Biochemist: The target is an anti-sigma factor antagonist from Leptospira, possibly a single domain of it: MSGKERVVISLNYEVLNGDHENLRAFLNSHLEGSPSLVVLDLQEVQVLTSIALGALVAFANRLRSQGTRLETVNVSPKLLEIIKIVSLDQTLGIR

The starting binder is an antibody Fv, numbered sequentially along each chain: VH: EVQLVQSGAEVKKPGESLKISCKGSGYSFADNVIGWVRQMPGKGLEWMGIIFPGLSYTRYSPSFQGQVTISADKSITTAYLQWSSLKASDTAMYYCARIDLLSLILAFDLWGQGTLVTVSS VL: DIVMTQTPLSSPVTLGQPASISCRSSQSLLSRDGDTSLSWLQQRPGQPPRLLIYEASNRFSGVPDRFSGSGAGTDFTLKISRVEAEDVGVYYCMQNFEAPRTFGGGTKVEIK

Co-folded model of the target and the binder:
């Protein structure tokens, strides 16, 4: 098993509103199989705090340094507006 | 009360440096986007750039890229606009404004009182 | 860059009469979900701008109901149903649909 080619991480407010270390650990736990593509699913999320955004950006940068592709999907219109206001849409691989 | 309070008026000479401030109060500074706006005498409003202090992300309007520095200090809830070498053409009123990213409004709903900068020999 | 064009440049109005200000964007400000990132600001003489209308038609808290916004896509209007002395100033539209953010050129409302 050469690891999963594709991993989907479904985010919700229980995970996003938790402390930063728990969110970071949750995200990183999905990398044990050395995936080539990580997909963040934001279907259940309408807003993000700076703490949550910071954790997602740090995760995105880690994936980039490892050569792992990142896509972010099911972004609500309001959340997309927030991400674009702070110019993070390319960083987070918005699709 | 929620407000943005800017530093006082400045009279400077060409070539001098300057750093003006915009202090927020009464809410989470880290979850706000702070923008800077220039208004030249008798003219309209121009966006200069924004900062998101929560991530220390700064974005400049193209005509201001390399002309000014926007920064923030979260510990004192203050954003800054800075020139390394002022020109007479920098004479203007400068405003700060914010978007609260946790709000459903997502608009610049709070504005500072303005800082008049006069640059002359 | 999205260009925002305001008309008229100046709107002298008799006290108690309506005023209407037009703003046109060079491209649609309509998101896929029907949201429109268009704001109206008021700048009274000697004062900073203040938010009047967001999302094209939503009145900000504390703004009198004589102010109303309408429009979609590329054509937007701010109306003052009965102009009062305190309404003198310059009105700006502003888009926050994409970077860089841009303002209209302003419309001066004054009592004649």

Where does it sit on the target?

Structural biologist: Every structure and binding outcome here is a computer prediction, not a measurement. The antibody lies across two helical stretches of the target. One carries Ser50, Leu53 and Gly54, with Thr49 in the loop just before it. The other carries Pro77, the charged Lys78 and Glu81, and the hydrophobic Ile82, Ile85 and Val86. Each change is made on the incumbent, the best design so far, and compared with it.

Biochemist: What happens with heavy-chain valine 33 to leucine? The valine rests against target Ile85.

Structural biologist: The modelled interaction gets weaker, so valine stays. No reliable pose emerges to explain it, though the longer leucine may crowd target Ile85.

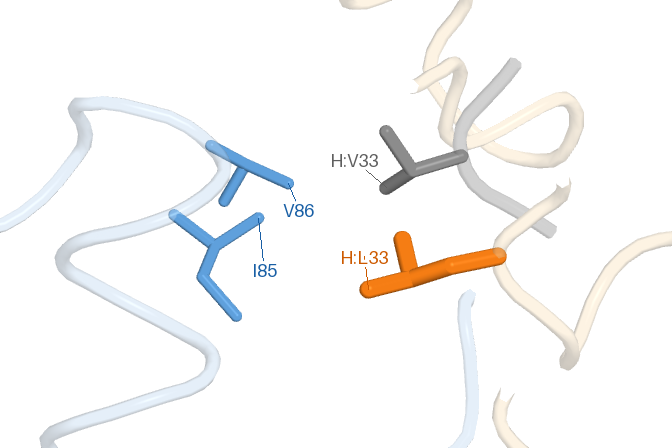
Heavy-chain valine 33 to leucine beside target Ile85 and Val86, with the old side chain gray, the new one orange and target residues blue. Dashes in these pictures mark polar contacts in a single prediction; the text goes by what most predictions agree on, which may be fewer bonds.

Biochemist: Heavy-chain Ile99 also lies against target Ile85. What about isoleucine 99 to valine?

Structural biologist: That design scores far below the incumbent. Its placement is too uncertain to read contacts from, but valine is one methyl group shorter and may fail to reach target Ile85.

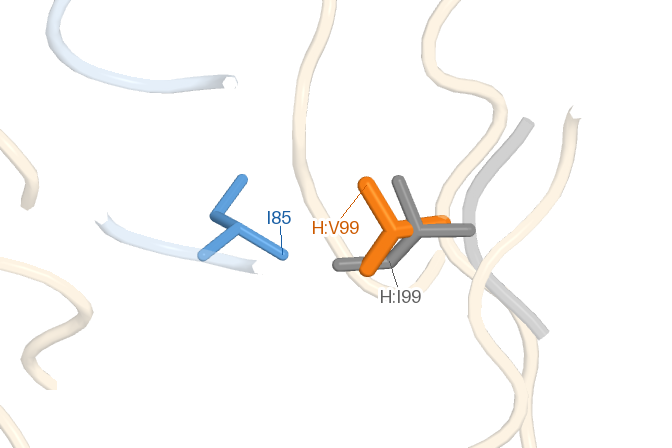
Heavy-chain isoleucine 99 to valine, with target Ile85.

Biochemist: And light-chain aspartate 33 to asparagine? The aspartate touches target Pro77.

Structural biologist: The modelled interaction is essentially unchanged, and aspartate stays. Asparagine keeps the contact and adds a hydrogen bond to the backbone of target Pro77. An exposed hydrogen bond often just replaces one with water, which could be why it adds so little.

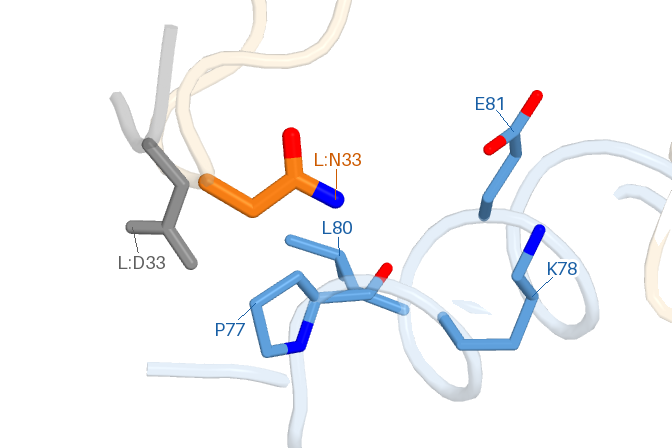
Light-chain aspartate 33 to asparagine, with the old binder laid onto the new pose, near target Pro77, Lys78, Leu80 and Glu81.

Biochemist: Heavy-chain Asp31 hydrogen-bonds to both the backbone and side chain of target Ser50. How does aspartate 31 to threonine fare?

Structural biologist: The modelled interaction gets much weaker, and there is no dependable pose. A carboxylate can accept hydrogen bonds through both oxygens, which suits the start of a helix, and threonine's single hydroxyl probably cannot stand in for it.

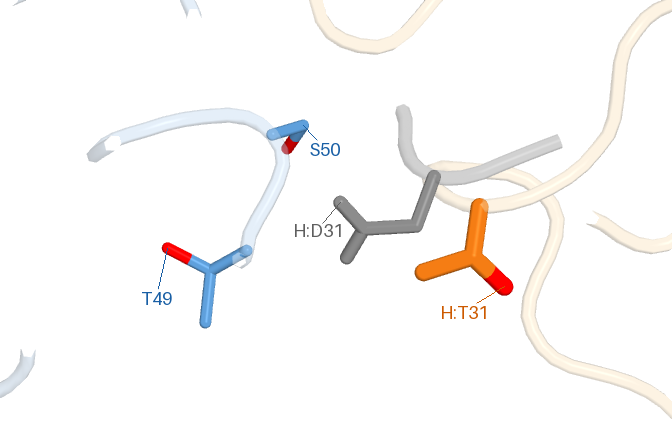
Heavy-chain aspartate 31 to threonine, with target Thr49 and Ser50.

Biochemist: What of heavy-chain leucine 55 to isoleucine? The leucine covers target Leu53 and Gly54.

Structural biologist: It scores below the incumbent, without a trustworthy pose to inspect. The two side chains are the same size, so shape is the likely issue: isoleucine branches nearer the backbone and may lie less easily along the helix.

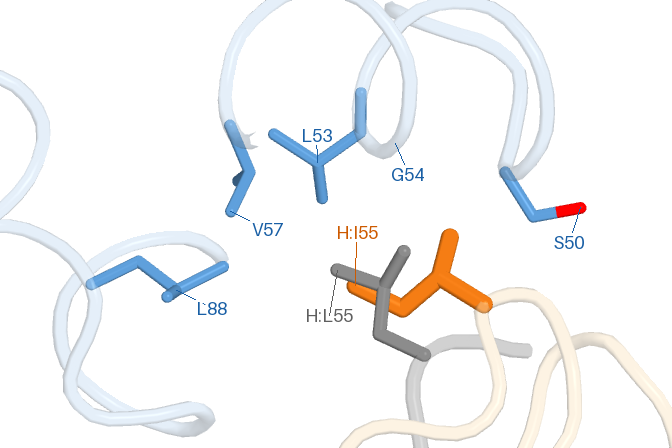
Heavy-chain leucine 55 to isoleucine, near target Ser50, Leu53, Gly54 and Val57.

Biochemist: Heavy-chain Tyr57 only grazes target Val86. What does tyrosine 57 to isoleucine do?

Structural biologist: The modelled interaction gets much stronger, and this design becomes the incumbent. Isoleucine settles against target Leu88. A compact, branched hydrocarbon seems to fit this hydrophobic patch better than the long, flat tyrosine.

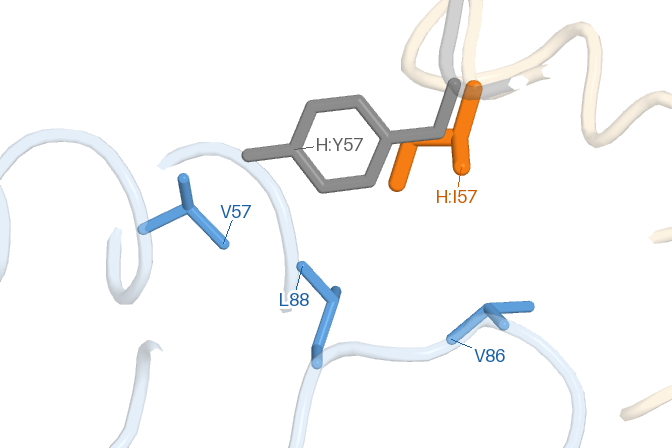
Heavy-chain tyrosine 57 to isoleucine, with target Val57, Val86 and Leu88.

Biochemist: And light-chain aspartate 35 to isoleucine? The aspartate sits near target Glu81, also negative.

Structural biologist: This scores above the incumbent and is carried forward. Isoleucine lies against target Pro77, Lys78 and Glu81, and light-chain Glu55 is no longer close to that glutamate. Heavy-chain Asp31 and Leu104 pick up target Thr49 and Val47 respectively, while heavy-chain Arg59 stops packing against target Ser87. Less repulsion and more packing could both contribute, and this change cannot separate them.

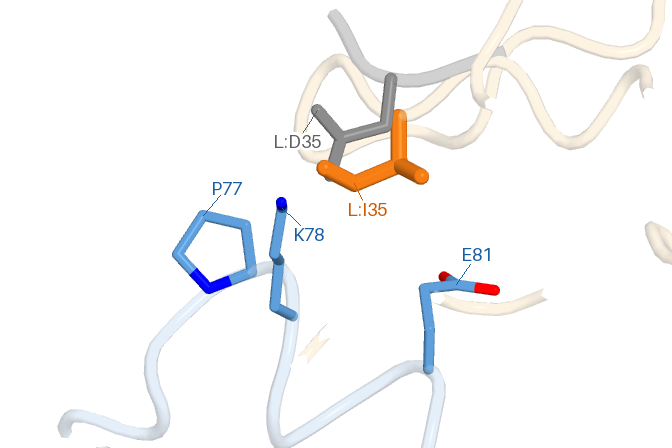
Light-chain aspartate 35 to isoleucine, with target Pro77, Lys78 and Glu81.

Biochemist: Back at heavy-chain Leu55, over target Leu53 and Gly54, what about leucine 55 to tryptophan?

Structural biologist: The design falls far below the incumbent. Tryptophan keeps both contacts, reaches target Val57 and hydrogen-bonds to the backbone of target Ser50. However, heavy-chain Asp31 loses its bond to that serine's side chain. The bulky ring may disturb an interaction worth more than those it adds.

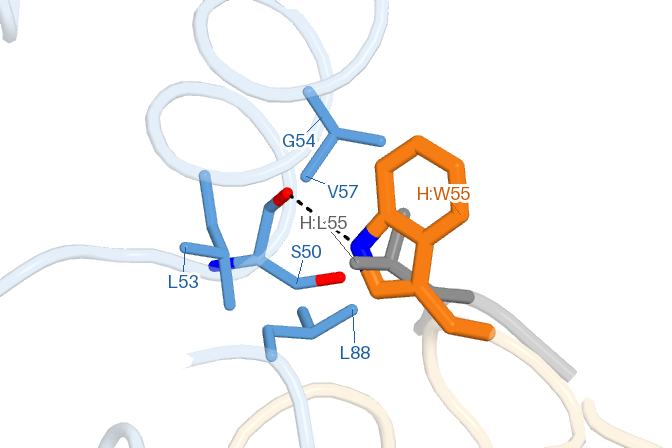
Heavy-chain leucine 55 to tryptophan, near target Ser50, Leu53, Gly54 and Val57.

Biochemist: Heavy-chain Ile57 now meets target Leu88. How does isoleucine 57 to methionine compare?

Structural biologist: It gives a weaker modelled interaction. Methionine still reaches target Leu88, and heavy-chain Leu106 gains target Ile85, but heavy-chain Leu55 slips off target Gly54. The flexible methionine may support this loop less firmly.

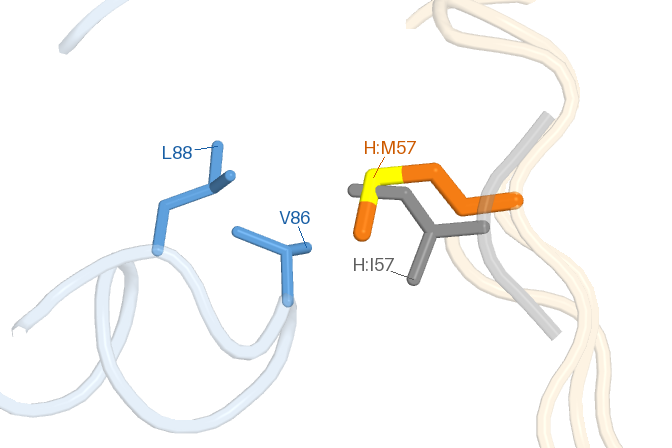
Heavy-chain isoleucine 57 to methionine, with target Val86 and Leu88.

Biochemist: And heavy-chain isoleucine 57 to threonine, at that same contact with target Leu88?

Structural biologist: That scores below the incumbent. Threonine loses target Leu88 and merely brushes target Val86, while heavy-chain Leu55 comes away from target Leu53 and Gly54. Threonine branches like isoleucine, but it is probably too short and polar for this patch.

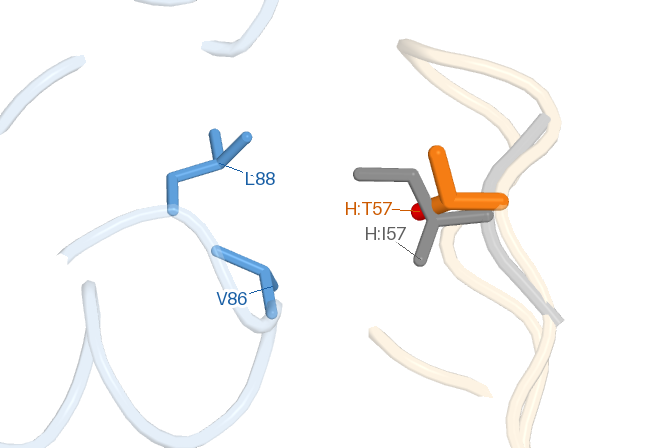
Heavy-chain isoleucine 57 to threonine, with target Val86 and Leu88.

Biochemist: Heavy-chain Leu104 touches target Val47 and Lys78, and its backbone hydrogen-bonds to that lysine. What follows from leucine 104 to glycine?

Structural biologist: The modelled interaction weakens. The backbone bond survives and heavy-chain Leu106 gains target Ile85, but the leucine's packing is gone. That loss is the likely cost, and glycine may also loosen the loop.

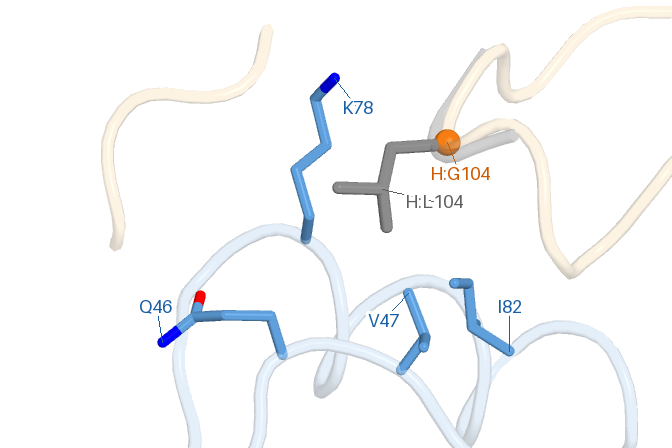
Heavy-chain leucine 104 to glycine, with target Gln46, Val47, Lys78 and Ile82.

Biochemist: What about heavy-chain isoleucine 57 to leucine, where the isoleucine leans on target Leu88?

Structural biologist: Leucine scores below isoleucine. It touches the same target residue and no other contact changes, so the contacts don't explain the result. Taken with tyrosine, methionine and threonine, it suggests that the position favors isoleucine's particular shape as well as its hydrophobicity.

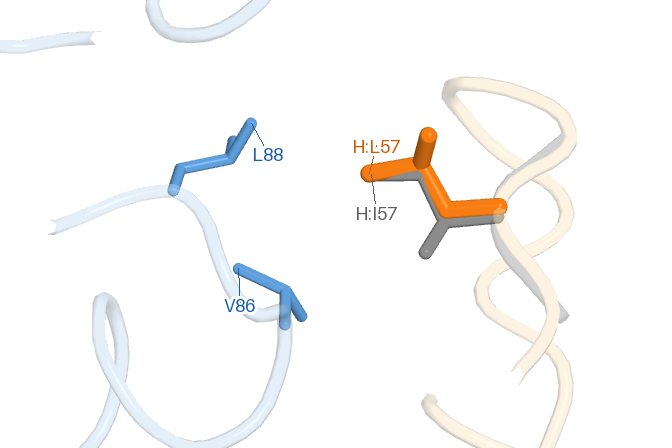
Heavy-chain isoleucine 57 to leucine, with target Val86 and Leu88.

Biochemist: Heavy-chain Asp31 now touches target Thr49 besides bonding to target Ser50. How does aspartate 31 to serine do?

Structural biologist: The modelled interaction becomes far weaker. Serine makes no lasting contact, and heavy-chain Phe52 loses target Ser50 and Leu53. Heavy-chain Arg59 trades its hydrogen bond to target Ser87 for packing, while heavy-chain Val33 and Leu101 gain contact with target Ile85. With threonine also faring badly, the carboxylate appears to anchor this edge of the interface in a way a hydroxyl cannot.

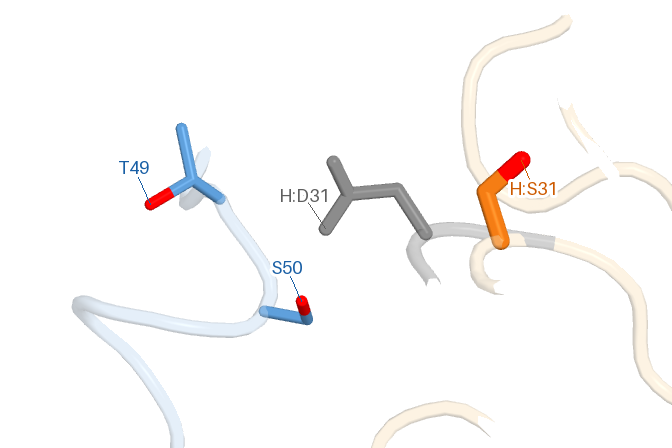
Heavy-chain aspartate 31 to serine, with target Thr49 and Ser50.

Biochemist: And heavy-chain phenylalanine 52 to isoleucine? The ring touches target Ser50, Leu53 and Val86.

Structural biologist: It scores below the incumbent. Isoleucine keeps only target Val86. Heavy-chain Leu55 shifts from target Gly54 to Ser50, heavy-chain Arg59 swaps its bond to target Ser87 for packing, and light-chain Arg32 gains a hydrogen bond to the backbone of target Arg95. The ring's breadth is probably what lets it bridge the two helical stretches.

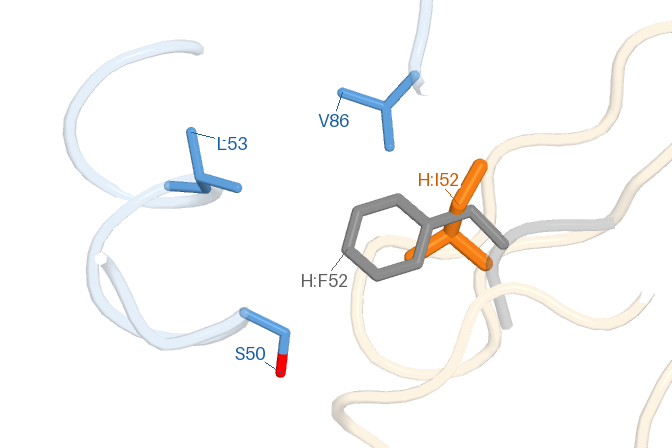
Heavy-chain phenylalanine 52 to isoleucine, with target Ser50, Leu53 and Val86.

Biochemist: Light-chain Arg101 hydrogen-bonds to the backbone of target Ile85 in the starting design, but only skims that residue in the incumbent. What about arginine 101 to tryptophan?

Structural biologist: The modelled interaction gets stronger, making this the new incumbent. Tryptophan presses against target Ile85, with no contacts changing elsewhere. A broad aromatic face is plausibly a better partner for that hydrocarbon side chain than a charged, flexible arginine.

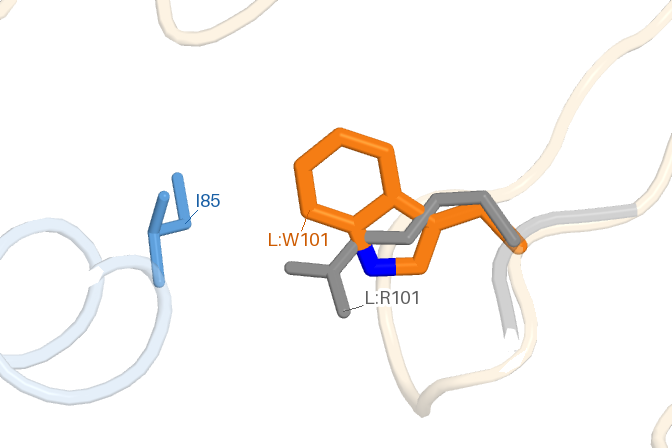
Light-chain arginine 101 to tryptophan, with target Ile85.

Biochemist: And light-chain arginine 32 to serine? The arginine has glancing contact with target Leu80, Ile94 and Arg95.

Structural biologist: The design scores about level with the incumbent, so arginine stays. Serine has no consistent contact, while light-chain Asp33 gains packing against target Leu80 and comes near the like charge of target Glu81. Those effects may cancel, or this peripheral position may simply matter little.

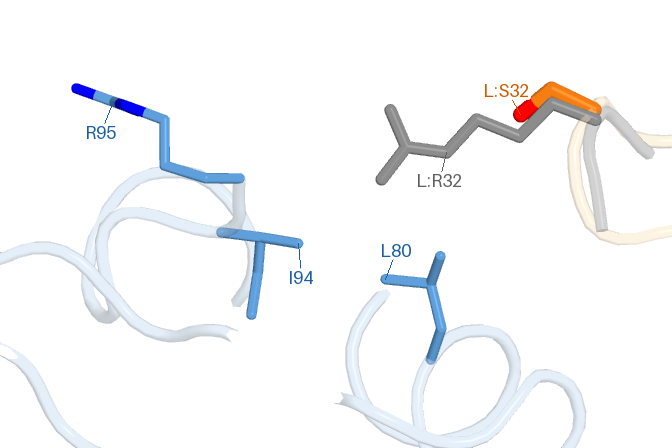
Light-chain arginine 32 to serine, with target Leu80, Ile94 and Arg95.

Biochemist: Which design comes out best overall?

Structural biologist: The one combining heavy-chain tyrosine 57 to isoleucine, light-chain aspartate 35 to isoleucine and light-chain arginine 101 to tryptophan. It scores far above the start, and its interface is confidently predicted. Its sequence is: VH: EVQLVQSGAEVKKPGESLKISCKGSGYSFADNVIGWVRQMPGKGLEWMGIIFPGLSITRYSPSFQGQVTISADKSITTAYLQWSSLKASDTAMYYCARIDLLSLILAFDLWGQGTLVTVSS VL: DIVMTQTPLSSPVTLGQPASISCRSSQSLLSRDGITSLSWLQQRPGQPPRLLIYEASNRFSGVPDRFSGSGAGTDFTLKISRVEAEDVGVYYCMQNFEAPWTFGGGTKVEIK

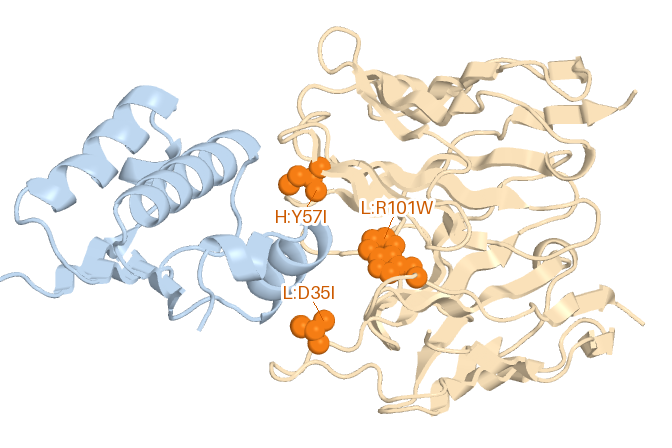
The whole final complex, with the target pale blue, the binder pale orange and the side chains that differ from the start as orange spheres.

Biochemist: So what does this target want from a binder?

Structural biologist: The predictions favor a closely fitted hydrophobic surface with a few polar anchors. Heavy-chain position 31 wants aspartate against target Ser50. Heavy-chain position 52 wants an aromatic ring spanning target Leu53 and Val86, position 55 a leucine over target Leu53 and Gly54, and position 57 an isoleucine against target Leu88. Heavy-chain Leu104 supplies packing against target Val47. Light-chain position 35 prefers a hydrophobic side chain beside target Pro77, Lys78 and Glu81, and light-chain position 101 a large aromatic against target Ile85.

Other modelled contacts are untested by any change. Heavy-chain Leu101, Leu102 and Leu106 extend the hydrophobic surface, heavy-chain Arg59 hydrogen-bonds to target Ser87 and the backbone of target Lys84 and Ile85, and light-chain Glu55 forms a salt bridge with target Lys78.

The predictions argue against an acid at light-chain position 35, a small hydroxyl side chain in place of heavy-chain Asp31, and extra bulk at heavy-chain position 55. They also discourage treating similar hydrophobic residues as interchangeable: at heavy-chain positions 33, 55, 57 and 99, one carbon added, removed or moved is enough to weaken the modelled interaction.